# Reading a minibinder interface, mutant by mutant

The target is a putative bacterial phosphoglycerate mutase: MRIYLIRHGETKWNKESRYQGVKDIPLSEIGLEQVKKLGMYFSNLPLDIIVSSPLSRTKETANSIVKFYPKKLQVFYDDRFLEISHGLWEGKVVAEVKEEFKEIYNFWKVKPYEAKMPEGEGLHDVSLRATSAFKEWVNKYREKDIAFVTHDVVIRVILMDIFSLPYDFFWKFKLANAGINVLEYDEEFKLLSINLICHLNEFSAEGVI

The starting design is a 67-residue minibinder: MRKLIPLKKLKHIQSLQYQSIETQKEYDKKQGGFTKEDEENYREEFESFQKAKKKALKDHDEEEKRS

Computed backbone of the complex, before any changes:
Amino acid sequence: MRIYLIRHGETKWNKESRYQGVKDIPLSEIGLEQVKKLGMYFSNLPLDIIVSSPLSRTKETANSIVKFYPKKLQVFYDDRFLEISHGLWEGKVVAEVKEEFKEIYNFWKVKPYEAKMPEGEGLHDVSLRATSAFKEWVNKYREKDIAFVTHDVVIRVILMDIFSLPYDFFWKFKLANAGINVLEYDEEFKLLSINLICHLNEFSAEGVI
Amino acid sequence: MRKLIPLKKLKHIQSLQYQSIETQKEYDKKQGGFTKEDEENYREEFESFQKAKKKALKDHDEEEKRS
Repeated sequence: MRIYLIRHGETKWNKESRYQGVKDIPLSEIGLEQVKKLGMYFSNLPLDIIVSSPLSRTKETANSIVKFYPKKLQVFYDDRFLEISHGLWEGKVVAEVKEEFKEIYNFWKVKPYEAKMPEGEGLHDVSLRATSAFKEWVNKYREKDIAFVTHDVVIRVILMDIFSLPYDFFWKFKLANAGINVLEYDEEFKLLSINLICHLNEFSAEGVI
Repeated sequence: MRKLIPLKKLKHIQSLQYQSIETQKEYDKKQGGFTKEDEENYREEFESFQKAKKKALKDHDEEEKRS
């Protein structure tokens, strides 16, 4: 089976370097173009099922894939794929968080599995809910090709879990907005690609033609 | 006590992680406005990756010897 892990398109808060967590921030104008390019790219790929986080930014990304796909897709929503709750960091720019939450911010960057945002989640909390959900969906639909439309931290913890990677690798993935990470699953998981973004250069907003 | 990831599989994943950083740097450069600060930030990121890679390979070798 082919499995795609997709990070939602850009939001205004991504561009501002502002923590989003579970806040329901919609796609930016750039994000809408990114997911249009993503949807057109996917129209030529094998896909049966979309499982999306329920936030508007992930729903909009999933809807763009559906819009351009040549056959009807089954679309499911599962809140176990919500982004890490950043708690009190949500709505603050990185500079504000560095100043107000200095010690926890340092743990988040240096030893991320030891960090827990005030009133938020830690990585073990996210891993528990997201990896359970991921394994359930994969096992239920073993003969289907599945796209998971989700968030930065969720993709990282899934990859960390299925490959049993050392914690020092959590930050060692680059995952662009509207980027695709490709897995193959038979009796075991194989990582085929990380941060596939070739589609982001093929179309631009109205001005290129 | 836990099954050790095969060394070949670990190295393959590390290669893809490295490629993910290279891909992002190439994309950012093509967008224009790539500064000396951006170049330095990527240099630090590659150095941090190489340090984590070396440690993981060393830890894998030590764990393999225990089996």

The site combines the target's nonpolar Phe163, Leu165, Phe169, Phe173, Leu191, Ile194 and Ile197 with charged groups such as Asp168, Lys172, Lys174 and Glu188. The binder's first helix runs across this surface, while its second lies beside the stretch from Asp168 to Lys174.

All structures and binding effects described here come from computation, not experiment. Each mutant is made from the running best, initially the starting design, and compared with it.

## 1. Position 13

Problem: What follows from changing isoleucine 13 to leucine in the binder's first helix?

Solution: Predicted binding is reduced. Ile13 rests against the target's Phe163, Leu165 and Leu191, whereas leucine only grazes the two leucines. The binder's Ile5 gains contact with Leu165, but its Lys9 loses a salt bridge to the target's Glu188. Since the isomers differ only in branching, shape probably matters here.

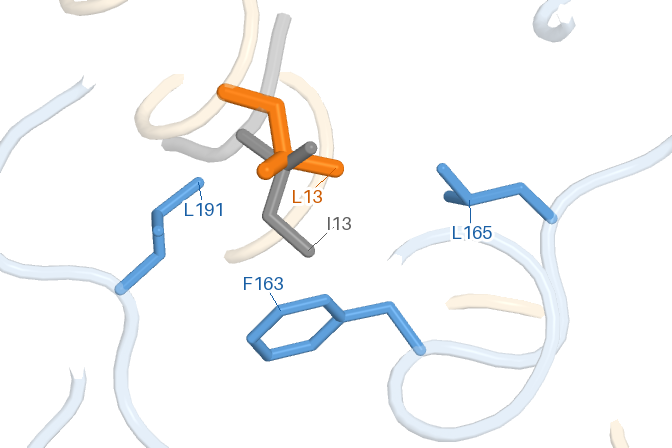
Isoleucine 13 to leucine beside Phe163, Leu165 and Leu191, with the old side chain gray, the new one orange and target residues blue. Dashes in these pictures mark polar contacts in a single prediction; a bond that most other predictions lack is treated as absent in the text.

## 2. Positions 5 and 49

Problem: How does the binder fare with isoleucine 5 to valine in its opening loop and phenylalanine 49 to arginine in its second helix?

Solution: The modelled interface deteriorates sharply, leaving no reliable placement for the binder. Ile5 brushes the target's Phe163 and Leu165, and Phe49 lies against Phe169 and Lys172. Arginine may bring unwelcome positive charge near that lysine, though either mutation could be responsible.

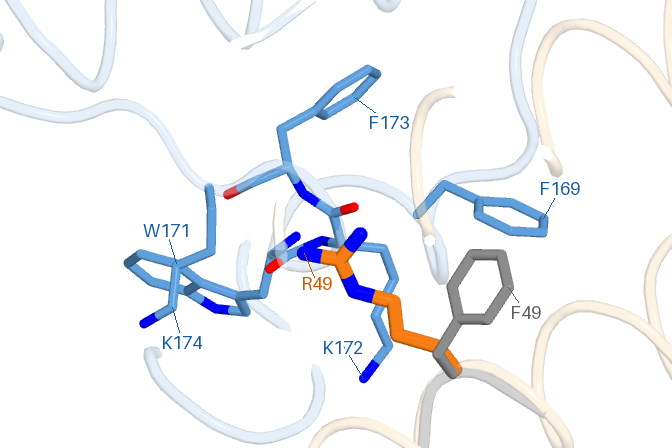
Phenylalanine 49 to arginine, overlaid on the earlier pose near the target's Phe169 and Lys172.

## 3. Position 27

Problem: What does tyrosine 27 to lysine do, late in the first helix?

Solution: It is expected to hurt badly. Tyr27 covers the target's Ile197, Leu200 and Asn201, and the mutant cannot be positioned with confidence. A flexible, charged chain is probably a poor substitute for a broad ring on this largely nonpolar patch.

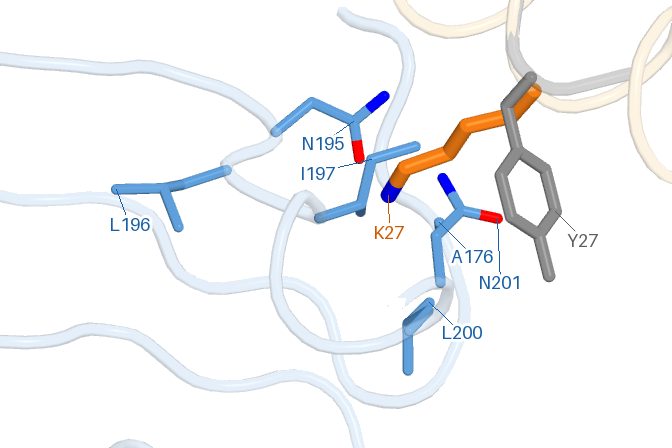
Tyrosine 27 to lysine, overlaid on the earlier pose near the target's Ile197, Leu200 and Asn201.

## 4. Position 9

Problem: What is the effect of lysine 9 to methionine, early in the first helix?

Solution: The mutant is predicted to bind more weakly. Methionine keeps lysine's contact with the target's Phe163 but cannot form its salt bridge to Glu188 or its hydrogen bond to the Phe189 backbone. Nearby packing also shifts, with both gains and losses. Lysine appears to suit this spot because it offers a greasy stem and a charged tip.

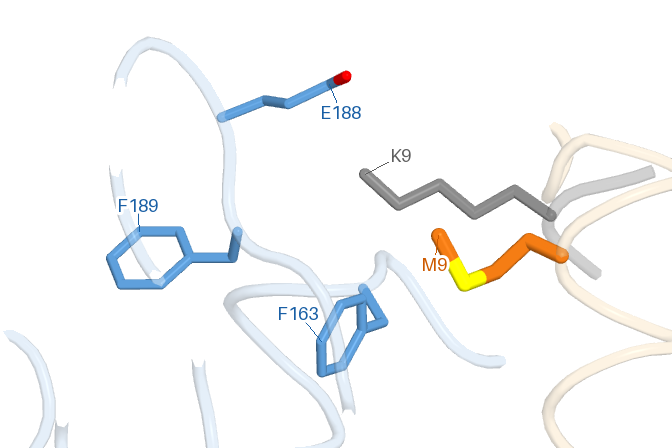
Lysine 9 to methionine beside the target's Phe163, Glu188 and Phe189.

## 5. Positions 42 and 52

Problem: What happens when the second helix carries tyrosine 42 to phenylalanine and alanine 52 to arginine?

Solution: Predicted binding is greatly reduced, and no dependable arrangement emerges. Tyr42 only skims the target's Lys174, while Ala52 sits against Phe169. Crowding by the long arginine is plausible, but its effect cannot be separated from the loss of the tyrosine hydroxyl.

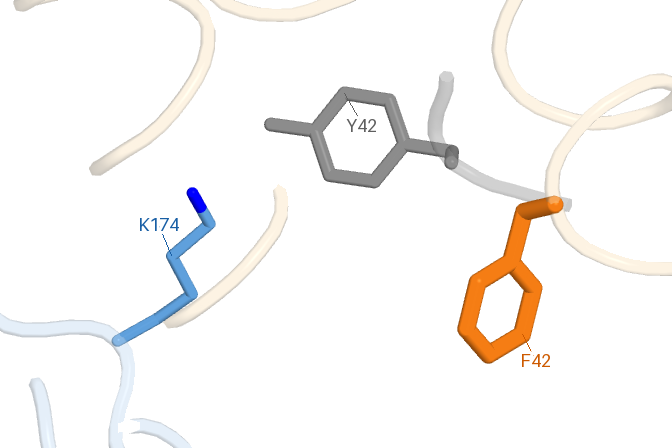
Tyrosine 42 to phenylalanine, overlaid on the earlier pose near the target's Lys174.

## 6. Positions 24 and 55

Problem: How does the design respond to glutamine 24 to glutamate and lysine 55 to valine, one in each helix?

Solution: The modelled interface deteriorates severely, and the binder's location becomes uncertain. Gln24 lies along the target's Lys174 and hydrogen-bonds to Asn195, while Lys55 pairs with Asp168. Glutamate lacks the amide's hydrogen-bond donor and valine cannot make a salt bridge, so either loss may contribute.

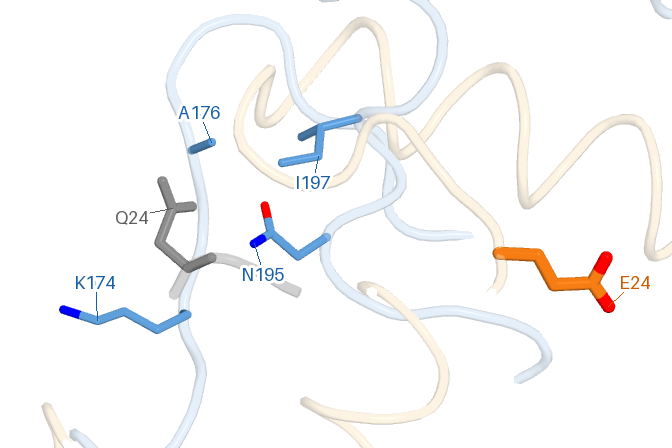
Glutamine 24 to glutamate, overlaid on the earlier pose near the target's Lys174 and Asn195.

## 7. Position 5

Problem: What comes of isoleucine 5 to threonine in the opening loop?

Solution: Far weaker binding is predicted, with no trustworthy fit. Ile5 has only glancing contact with the target's Phe163 and Leu165. A smaller, more polar side chain may suit them less well, but such light contact does not explain so large an effect.

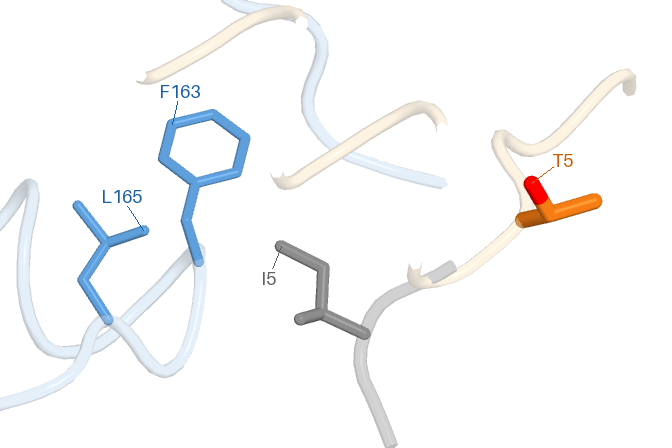
Isoleucine 5 to threonine, overlaid on the earlier pose near the target's Phe163 and Leu165.

## 8. Position 16

Problem: What does leucine 16 to tyrosine do, midway along the first helix?

Solution: This mutation is expected to hurt greatly. Leu16 nestles against the target's Leu191, Leu192 and Ile194, whereas the mutant finds no convincing placement. The longer, rigid ring and its hydroxyl may not fit this nonpolar space.

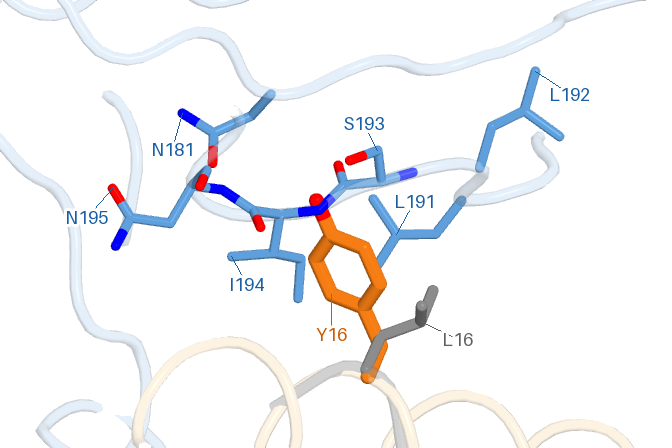
Leucine 16 to tyrosine, overlaid on the earlier pose near the target's Leu191, Leu192 and Ile194.

## 9. Position 17

Problem: What follows from glutamine 17 to methionine, also in the middle of the first helix?

Solution: Predicted binding is improved, and the mutant becomes the running best. Gln17 presses a polar amide toward the target's Phe169 and Phe173. Methionine keeps both neighbours and also reaches Lys172 and Ile194. Its flexible, sulfur-containing chain probably suits the aromatic rings better and costs less to remove from water.

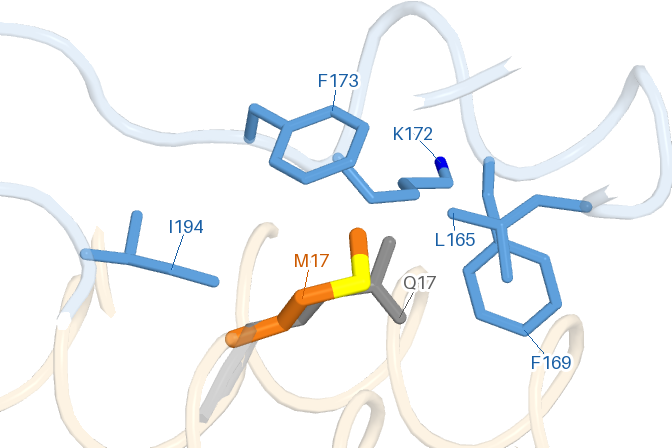
Glutamine 17 to methionine among the target's Phe169, Lys172, Phe173 and Ile194.

## 10. Position 30

Problem: What is the effect of lysine 30 to alanine, toward the end of the first helix?

Solution: Predicted binding is essentially unchanged. Lys30 merely brushes the target's Asn201, and alanine makes no lasting contact, so the lysine seems to contribute little. The running best keeps Lys30.

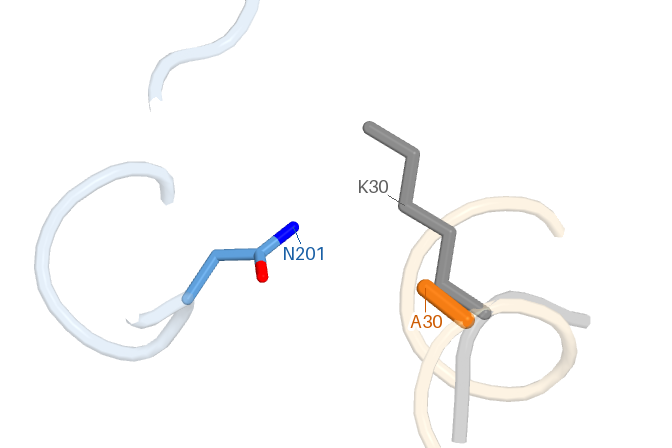
Lysine 30 to alanine near the target's Asn201.

## 11. Positions 13 and 30

Problem: How does the first helix fare with isoleucine 13 to glycine and lysine 30 to asparagine?

Solution: The mutant is predicted to bind much more weakly, and its position is unresolved. Glycine removes the side chain that meets the target's Phe163, Leu165 and Leu191, and may loosen the helix. Earlier mutants make position 13 the likelier cause, although Asn30 is untested alone.

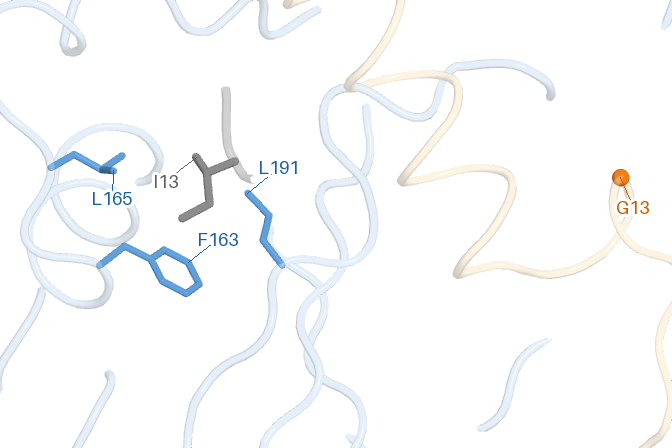
Isoleucine 13 to glycine, overlaid on the earlier pose near the target's Phe163, Leu165 and Leu191.

## 12. Positions 23 and 45

Problem: What happens with threonine 23 to isoleucine in the first helix and glutamate 45 to glycine in the second?

Solution: The modelled interface improves, and both mutations join Met17 in the running best. Like threonine, Ile23 contacts the target's Ile197, but with a wholly nonpolar surface. Gly45 gives up glutamate's salt bridge to Lys174.

Elsewhere, the binder's Ile21 now leans on Lys174, and its Ser20 hydrogen-bonds to the Lys174 backbone and to Asn195. Met17 loses touch with Lys172 and Ile194, as does Phe49 with Lys172. The first helix may be better seated, but neither mutation can be credited alone.

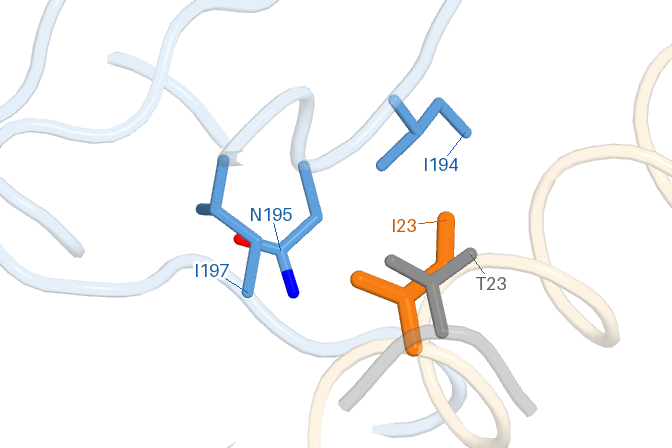
Threonine 23 to isoleucine beside the target's Ile194, Asn195 and Ile197.

## 13. Positions 9 and 24

Problem: What comes of combining lysine 9 to methionine with glutamine 24 to phenylalanine in the first helix?

Solution: Predicted binding is drastically reduced, with no credible binding geometry. The new side chains cannot reproduce Lys9's bonds to the target's Glu188 and Phe189, or Gln24's to Asn195. Met9 alone carries a smaller penalty in the starting design, which suggests that Phe24 adds to it.

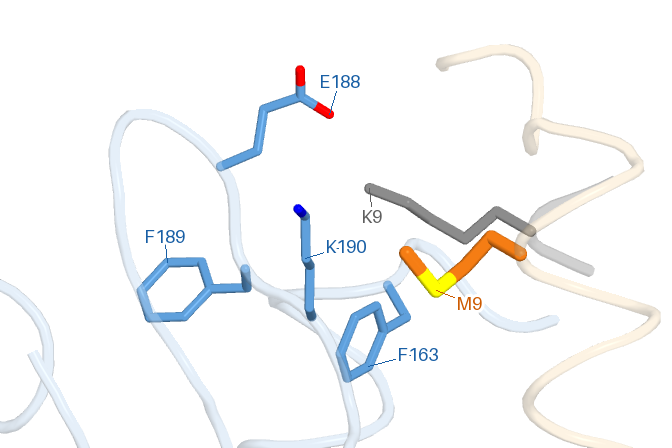
Lysine 9 to methionine near the target's Phe163, Glu188 and Phe189.

## 14. Positions 10 and 48

Problem: How does the binder respond to leucine 10 to glycine in the first helix and serine 48 to glutamate in the second?

Solution: The pair is expected to hurt. Gly10 loses leucine's light contact with the target's Leu165 and Pro166. Glu48 still touches Lys172 but loses serine's hydrogen bond and, despite its charge, forms no salt bridge. Some packing appears elsewhere, yet the binder's Lys9 slips from Phe163 and Phe189, and its Leu16 from Leu192. Glycine may unsettle the helix, though the causes remain entangled.

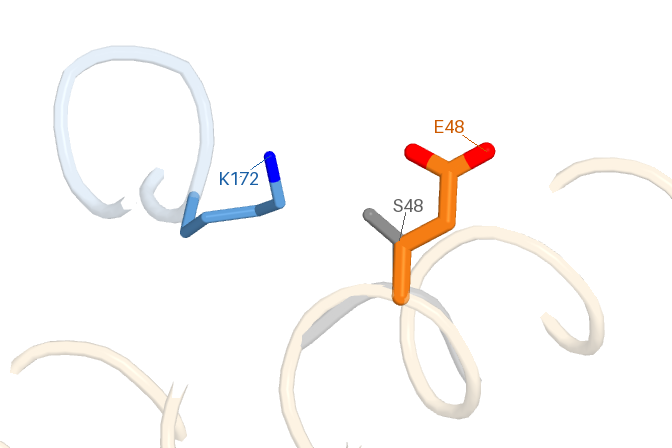
Serine 48 to glutamate beside the target's Lys172.

## 15. Position 52

Problem: What does alanine 52 to threonine do in the second helix?

Solution: Predicted binding stays about the same. Threonine keeps alanine's contacts with the target's Phe169 and Lys172 and adds Asp168, while the binder's Ser48 stops packing against Lys172. These changes may cancel, and the running best retains Ala52.

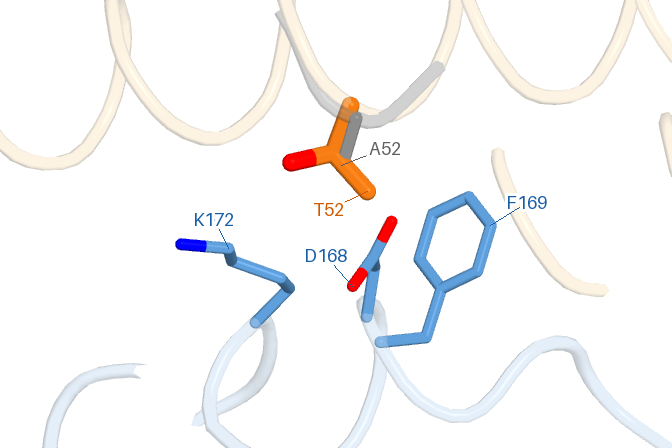
Alanine 52 to threonine beside the target's Asp168, Phe169 and Lys172.

## 16. Positions 17 and 49

Problem: What follows from methionine 17 to histidine in the first helix and phenylalanine 49 to tryptophan in the second?

Solution: The modelled interface deteriorates markedly, and the binder cannot be reliably placed. Both original residues meet the target's Phe169, and Met17 also meets Phe173. A polar, rigid histidine or a bulkier tryptophan could disturb this cluster.

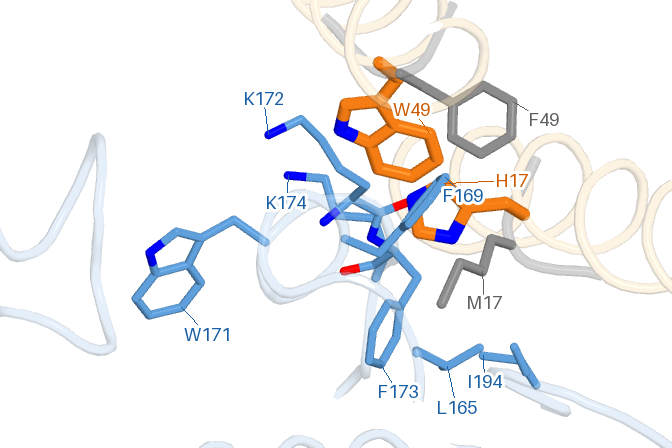
Methionine 17 to histidine and phenylalanine 49 to tryptophan, overlaid on the earlier pose near the target's Phe169 and Phe173.

## 17. Positions 24 and 27

Problem: How does the first helix fare with glutamine 24 to isoleucine and tyrosine 27 to leucine?

Solution: Much weaker binding is predicted, and the arrangement of the complex is doubtful. Isoleucine cannot make Gln24's hydrogen bond to the target's Asn195, and leucine offers less surface than Tyr27 to Ile197 and Leu200. Either could account for the result.

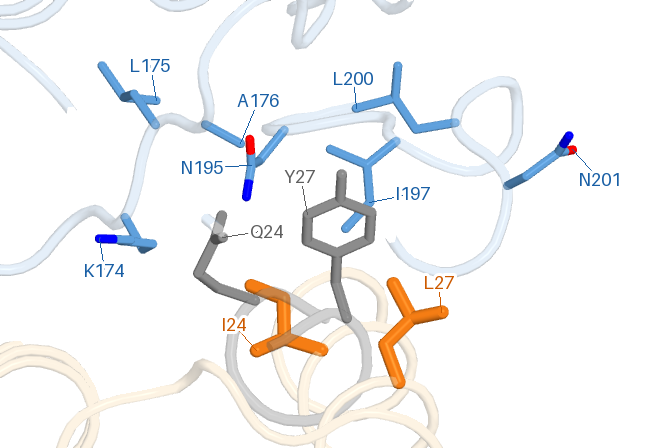
Glutamine 24 to isoleucine and tyrosine 27 to leucine near the target's Asn195, Ile197 and Leu200.

## 18. Position 52

Problem: What is the effect of alanine 52 to phenylalanine in the second helix?

Solution: The mutant is predicted to bind more weakly. The ring keeps the target's Phe169 and Lys172 and reaches Asp168, and other binder residues pick up contacts with the first two. However, the binder's Phe49 leaves Phe169, Ile5 leaves Phe163, and Ser48 no longer packs against Lys172. There seems to be room for threonine here, while a large ring displaces its neighbours.

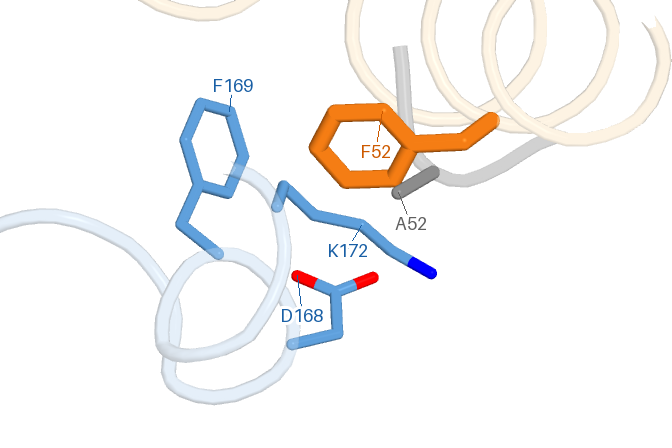
Alanine 52 to phenylalanine beside the target's Asp168, Phe169 and Lys172.

## What this target wants

The overall best is mutant 12, carrying glutamine 17 to methionine, threonine 23 to isoleucine and glutamate 45 to glycine: MRKLIPLKKLKHIQSLMYQSIEIQKEYDKKQGGFTKEDEENYREGFESFQKAKKKALKDHDEEEKRS

Its interface is modelled with confidence, and it is predicted to bind far more tightly than the starting design.

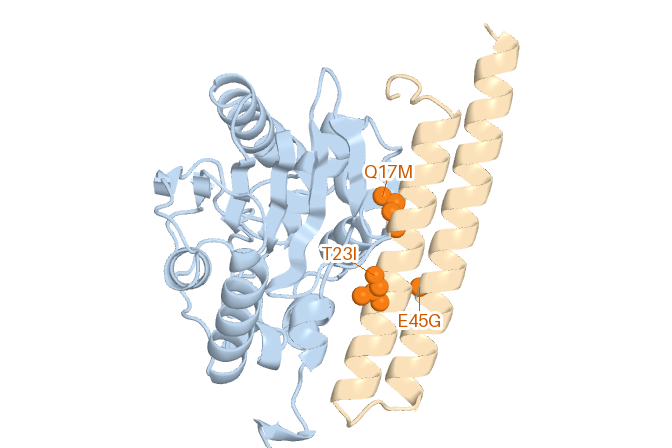
The final complex, with the target pale blue, the binder pale orange and side chains that differ from the start as orange spheres.

The predictions favor well-fitted nonpolar side chains along the binder's first helix: Ile13 against the target's Phe163, Leu165 and Leu191, Leu16 against Leu191, Leu192 and Ile194, and Met17 against Phe169 and Phe173. Tyr27 supplies a broad ring for Ile197 and Leu200. Ile23, also beside Ile197, is supported only together with Gly45. The opening loop favors keeping Ile5, and the second helix a small residue at 52, with Phe49 alongside it on Phe169.

Among polar contacts, the predictions favor the binder's Lys9 for the target's Glu188 and Phe189 backbone. Gln24 with Asn195, Ser48 with Lys172 and Lys55 with Asp168 also look worth keeping, though these are changed only in double mutants. The final model further shows the binder's Arg2 pairing with Asp161, and its His12 and Ser20 bonding to the target's backbone, all untested by mutation.

The predictions disfavor large rings at 16 and 52, lysine at 27, threonine at 5, loss of the charged tip at 9, and even a change of branching at 13.